# Designing a minibinder for a flavin reductase-like protein

A glutamine in a target loop lies at the heart of this site, touched by both a strand and a helix of the starting binder. The target is a flavin reductase-like domain-containing protein from Pseudomonadota, and the binder has 94 residues. All structures here are computed rather than measured, so read every effect on binding as a prediction.

Target sequence: MASIQTRFRQLMGRFVTGITVIAVQSDDEPISAMTANAVSAVSLNPLLLLCCIRNESRMLHAVLARGRFSVNVLSAGQGDISRHYGGQRLEETPAVWLRDESGTPILEGANASFVCRVDSHCLAGDHTVIFGAVEDMQAAEQPAPALVYAGGRYRDLALAAS

Starting binder: GESPYDMPFTVEEKKDFLRQFIKKVKEKAGDKPKDFFKPGDEVELTLPNGPKVWINLEGFTAEEILDFAEYKLENVSDDPNETPKDHLNQLLIQ

That glutamine is Gln88. Each design changes the best binder so far, called the reference, and is compared with it.

## Design 1: Q90E

Binder Gln90, in helix 3, rests against target Gly151 and Gly152. Should Q90E go into affinity maturation?

Prediction: Optional; binding seems unaffected. Glu90 still touches target Gly151, suggesting that either polar side chain fits. The reference stays.

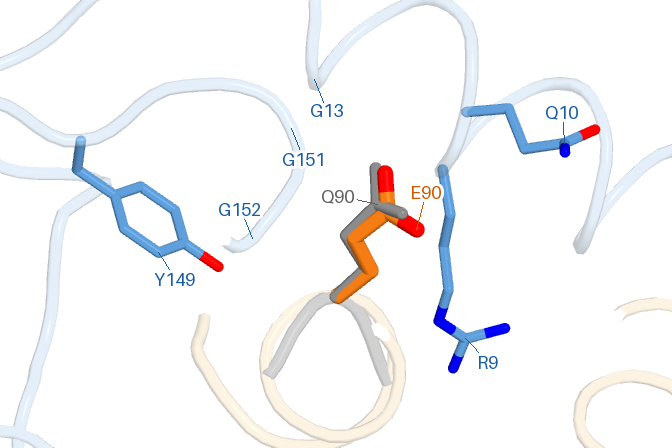
Q90E near target Gly151 and Gly152, with the old side chain gray, the new one orange and target residues blue. Here and below, any dashes link polar atoms that lie close in one sampled model; the text follows the consensus of the predictions, so the two can differ.

## Design 2: F68H

Binder Phe68, in helix 2, lies against target Thr6 and Arg9. How does F68H compare with the reference?

Prediction: It probably binds about as well. His68 only grazes target Thr6, Arg9 and Gln10, so the phenyl ring's packing may contribute little. The change is not carried forward.

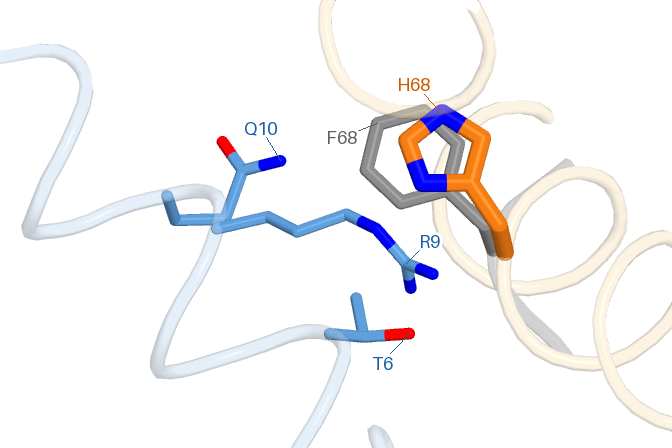
F68H beside target Thr6, Arg9 and Gln10.

## Design 3: E58K

Glu58, in a binder loop, forms a salt bridge with target Arg58 and hydrogen-bonds to its backbone. Would E58K be worth keeping?

Prediction: No, modelled binding declines. Both interactions disappear, as does packing by binder Phe36 and Pro39. Lysine puts a positive charge beside the arginine and probably repels it.

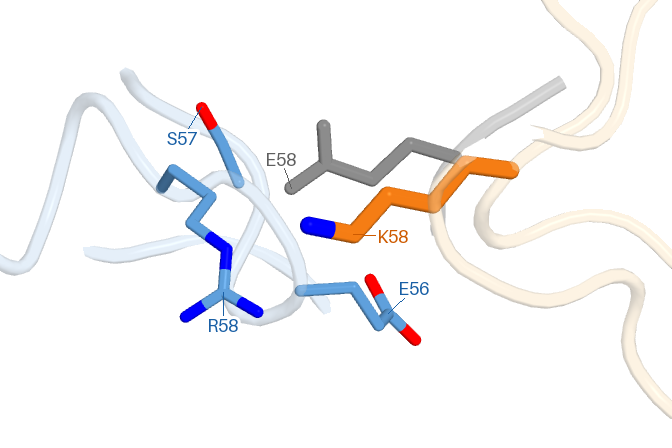
E58K beside target Glu56, Ser57 and Arg58.

## Design 4: Q90E and L92F

In binder helix 3, Gln90 touches target Gly151 and Gly152, while Leu92 touches target Gly87 and Gln88. Should Q90E and L92F advance together?

Prediction: Yes; they seem to boost binding, and this becomes the reference. Phe92 extends the packing to target Gly86, and Glu90 makes backbone hydrogen bonds to target Arg9 and Tyr149. Glycines leave backbone exposed for a flat ring to cover. Since Q90E alone made little difference, the gain likely needs Phe92, perhaps in partnership with Glu90.

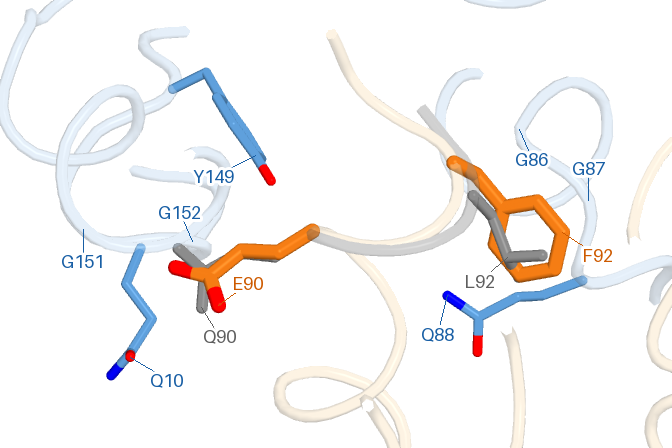
Q90E and L92F with target Gly86, Gly87, Gln88, Tyr149 and Gly152.

## Design 5: E58I and D79Y

Binder loop residues Glu58 and Asp79 form salt bridges with target Arg58 and Arg153, respectively. How does a binder with E58I and D79Y fare?

Prediction: It probably underperforms the reference. Ile58 leans on target Glu56, and Tyr79 finds no lasting partner. Losing both salt bridges is a plausible cause, though the two effects cannot be separated.

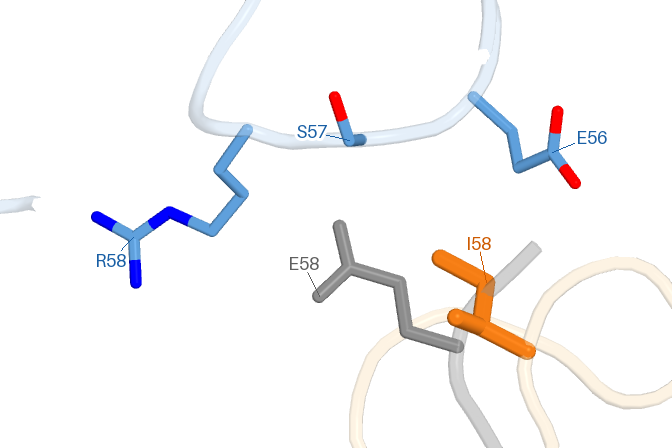
E58I near target Glu56, Ser57 and Arg58.

## Design 6: I93M

Ile93, in the binder's tail, touches target Ile19, Thr35, Asn37 and Tyr149. Would I93M be worth adopting?

Prediction: Not especially; expected binding barely changes. Met93 trades target Ile19 for Tyr154 and keeps the rest, so this patch seems to accept either hydrophobic shape. Isoleucine stays.

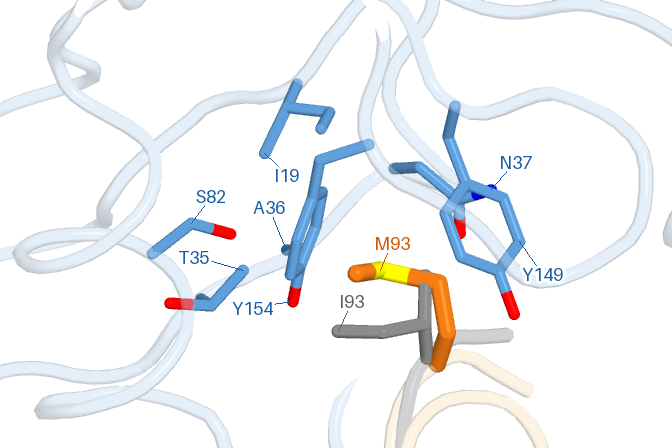
I93M among target Ile19, Thr35, Asn37, Tyr149 and Tyr154.

## Design 7: K85F

Binder Lys85, in helix 3, packs against target Gln88 and Arg83, whose positive charge it shares. Should K85F go into affinity maturation?

Prediction: Yes; it appears to strengthen binding and joins the reference. Phe85 keeps both contacts, reaches target Leu90 and makes a backbone hydrogen bond to target Gln88. It probably relieves repulsion while adding hydrophobic packing.

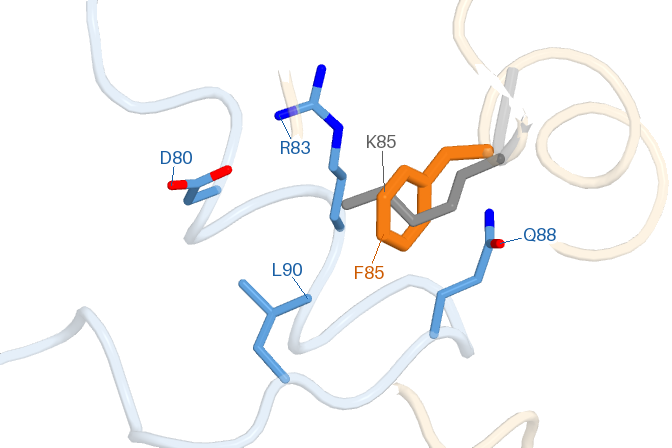
K85F beside target Arg83, Gln88 and Leu90.

## Design 8: P84V

Binder Pro84, in helix 3, has no consistent contact with the target. How does P84V measure up?

Prediction: It probably matches the reference. Valine also stays clear of the target, which likely explains the indifference. Proline is retained.

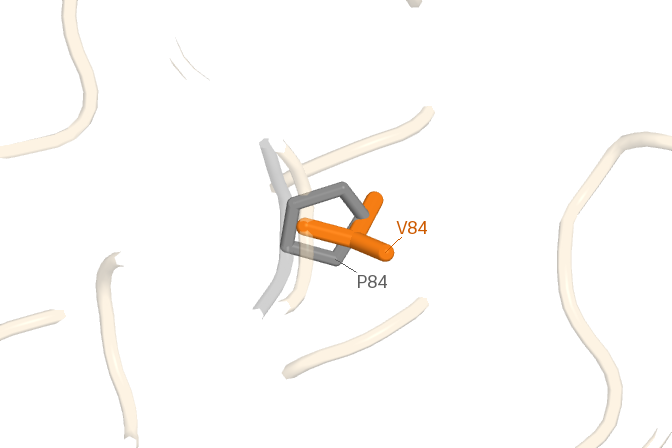
P84V, with no target residue close enough to draw.

## Design 9: N89P

Binder Asn89, in helix 3, hydrogen-bonds to target Gln88 and the Gly152 backbone, and touches target Tyr149 and Tyr154. Would N89P be worth keeping?

Prediction: No, computed binding weakens. Pro89 holds none of these contacts, and the binder shifts on the target. Proline cannot replace the amide's hydrogen bonds and may also distort the helix.

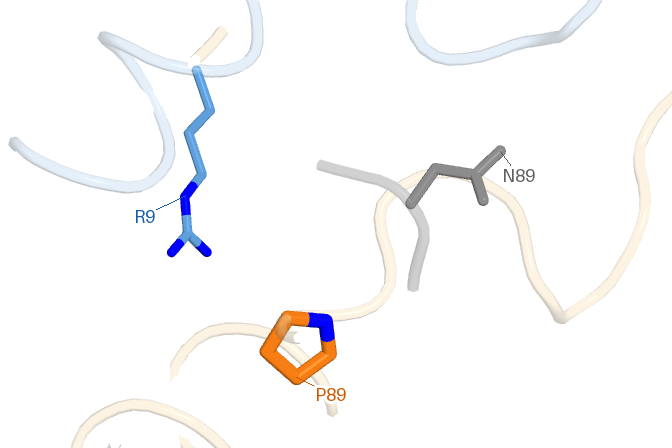
N89P with target Arg9, the old binder overlaid on the new pose.

## Design 10: F68H

Binder Phe68 lies against target Thr6 and Arg9 in a reference now carrying Q90E, L92F and K85F. Should F68H advance in this setting?

Prediction: Yes; it seems to boost binding greatly, and this becomes the reference. His68 only brushes those two residues. Elsewhere, binder Pro4 gains contact with target Leu90, and binder Tyr5 with target Arg83 and the His84 backbone, while binder Lys52 releases target Glu91. The local contacts do not explain so large a gain. The contrast with design 2 suggests that a change's value depends on the surrounding sequence.

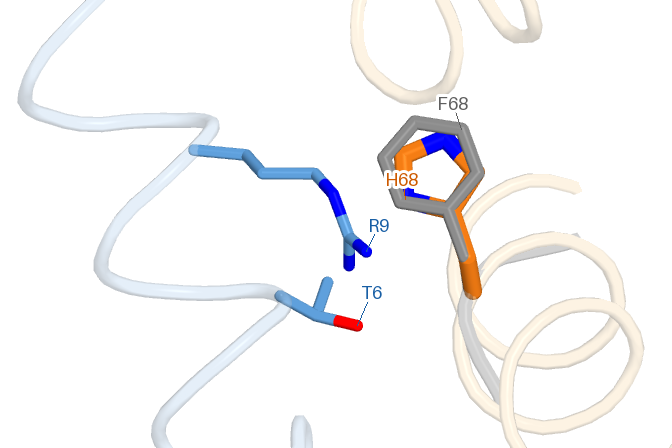
F68H beside target Thr6 and Arg9.

## Design 11: L91E

Binder Leu91, in helix 3, only skims target Arg9. How does L91E compare with the reference?

Prediction: It probably binds far more weakly. Glu91 scarcely reaches target Thr35, the binder repositions, and its Asp86 loses a salt bridge with target Arg153. Leucine may help seat the helix through hydrophobic packing that a charged side chain cannot supply.

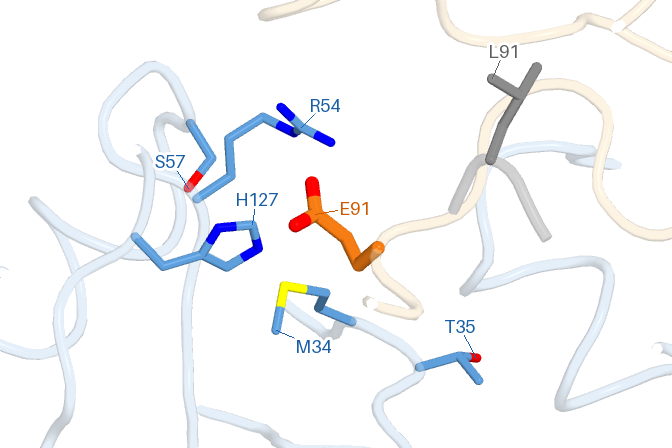
L91E near target Met34, Thr35 and Arg54, the old binder overlaid on the new pose.

## Design 12: P4S and W54Y

Binder loop residue Pro4 touches target Leu90. Binder Trp54, in strand 2, pairs its backbone with target Arg89 and covers that residue, Leu90 and Glu91. Would P4S and W54Y be worth adopting together?

Prediction: No, binding is expected to decline. Tyr54 preserves the backbone pairing, but neither new residue packs against target Leu90. Uncovering that leucine may be the cost, though neither change can be singled out.

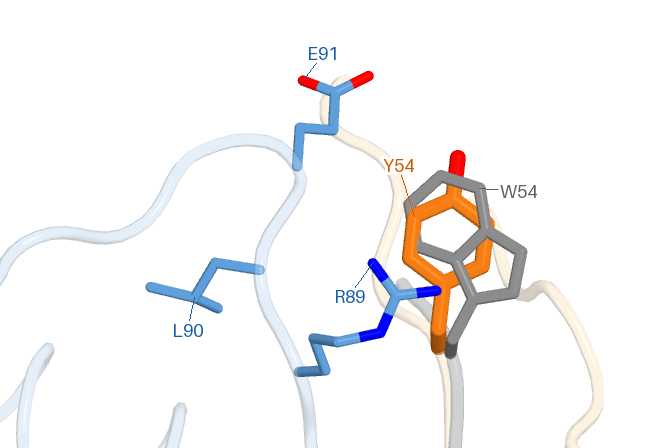
W54Y beside target Arg89, Leu90 and Glu91.

## Design 13: Y5L

Tyr5, in the binder's opening loop, touches target Asp80, Arg83 and Leu90 and hydrogen-bonds to the target backbone at His84 and Gln88. Should Y5L go into affinity maturation?

Prediction: No; it seems to undermine binding. Leu5 keeps only the contact with target Leu90, probably because it lacks tyrosine's reach and hydroxyl group.

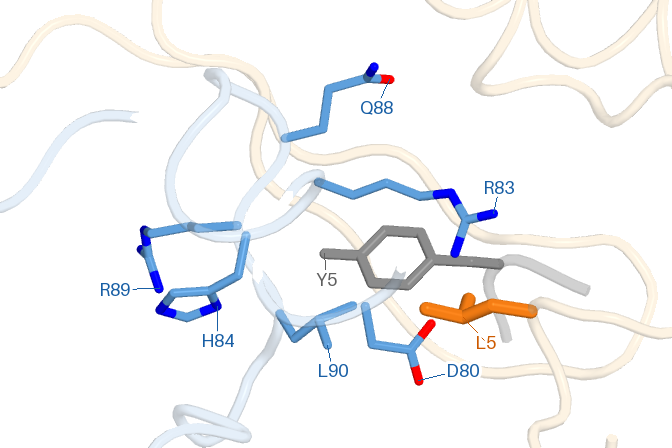
Y5L among target Asp80, Arg83, His84, Gln88 and Leu90.

## Design 14: Y5K

Binder Tyr5 still spans the target's Arg83 helix and Gln88 loop. How does Y5K fare?

Prediction: It probably falls short of the reference. Lys5 makes no stable contact, and binder Ser3 and Pro4 lose theirs. As with leucine, the missing ring and hydroxyl are the likely cause, and target Arg83 may also repel the lysine.

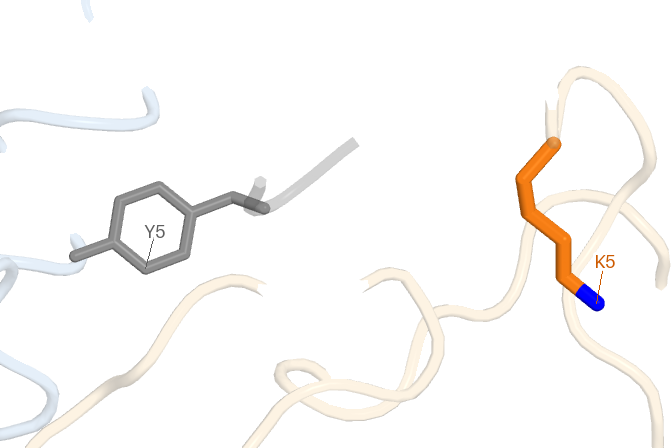
Y5K, the old binder overlaid on the new pose, with no target residue close enough to draw.

## Design 15: E90I

Binder Glu90, in helix 3, rests against target Arg9 and Gly152. Would E90I be worth keeping?

Prediction: No, modelled binding drops sharply. Ile90 retains only target Arg9, and binder Pro4 and Tyr5 also lose contacts. Glutamine and glutamate performed alike, so polarity or shape probably matters more here than charge. Isoleucine, branched close to the backbone, may sit poorly.

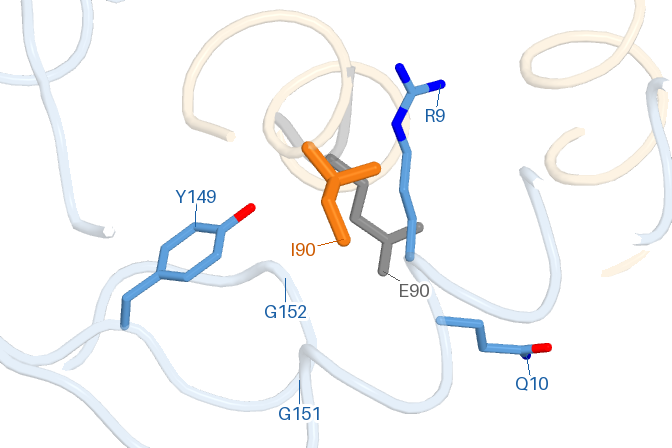
E90I near target Arg9, Tyr149 and Gly152.

## Which design comes out best?

Design 10, carrying F68H, K85F, Q90E and L92F, is predicted to bind far better than the start, and its interface is modelled with confidence.

Final binder: GESPYDMPFTVEEKKDFLRQFIKKVKEKAGDKPKDFFKPGDEVELTLPNGPKVWINLEGFTAEEILDHAEYKLENVSDDPNETPFDHLNELFIQ

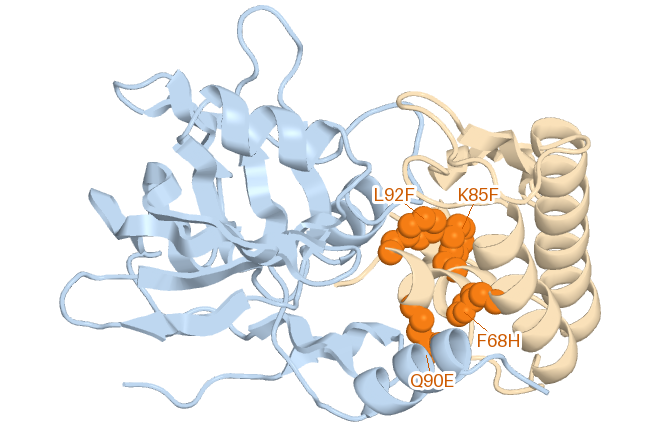
The final complex, target pale blue and binder pale orange, with side chains that differ from the start as orange spheres.

## What does this target want from a binder?

The predictions favor covering the target loop from Gly86 to Glu91 with aromatic side chains, here binder Tyr5, Trp54, Phe85 and Phe92, while strand 2 pairs with its backbone. They also favor a hydrogen-bonding asparagine at binder position 89, glutamate or possibly glutamine at 90, and leucine at 91. Acidic binder residues at 58 and 79 appear to suit target Arg58 and Arg153. Histidine at binder position 68 helps only in the later background, while 93 accepts isoleucine or methionine and 84 accepts proline or valine.

In the binder, the predictions argue against lysine at 58, leucine or lysine at 5, proline at 89 and, most strongly, isoleucine at 90 or glutamate at 91.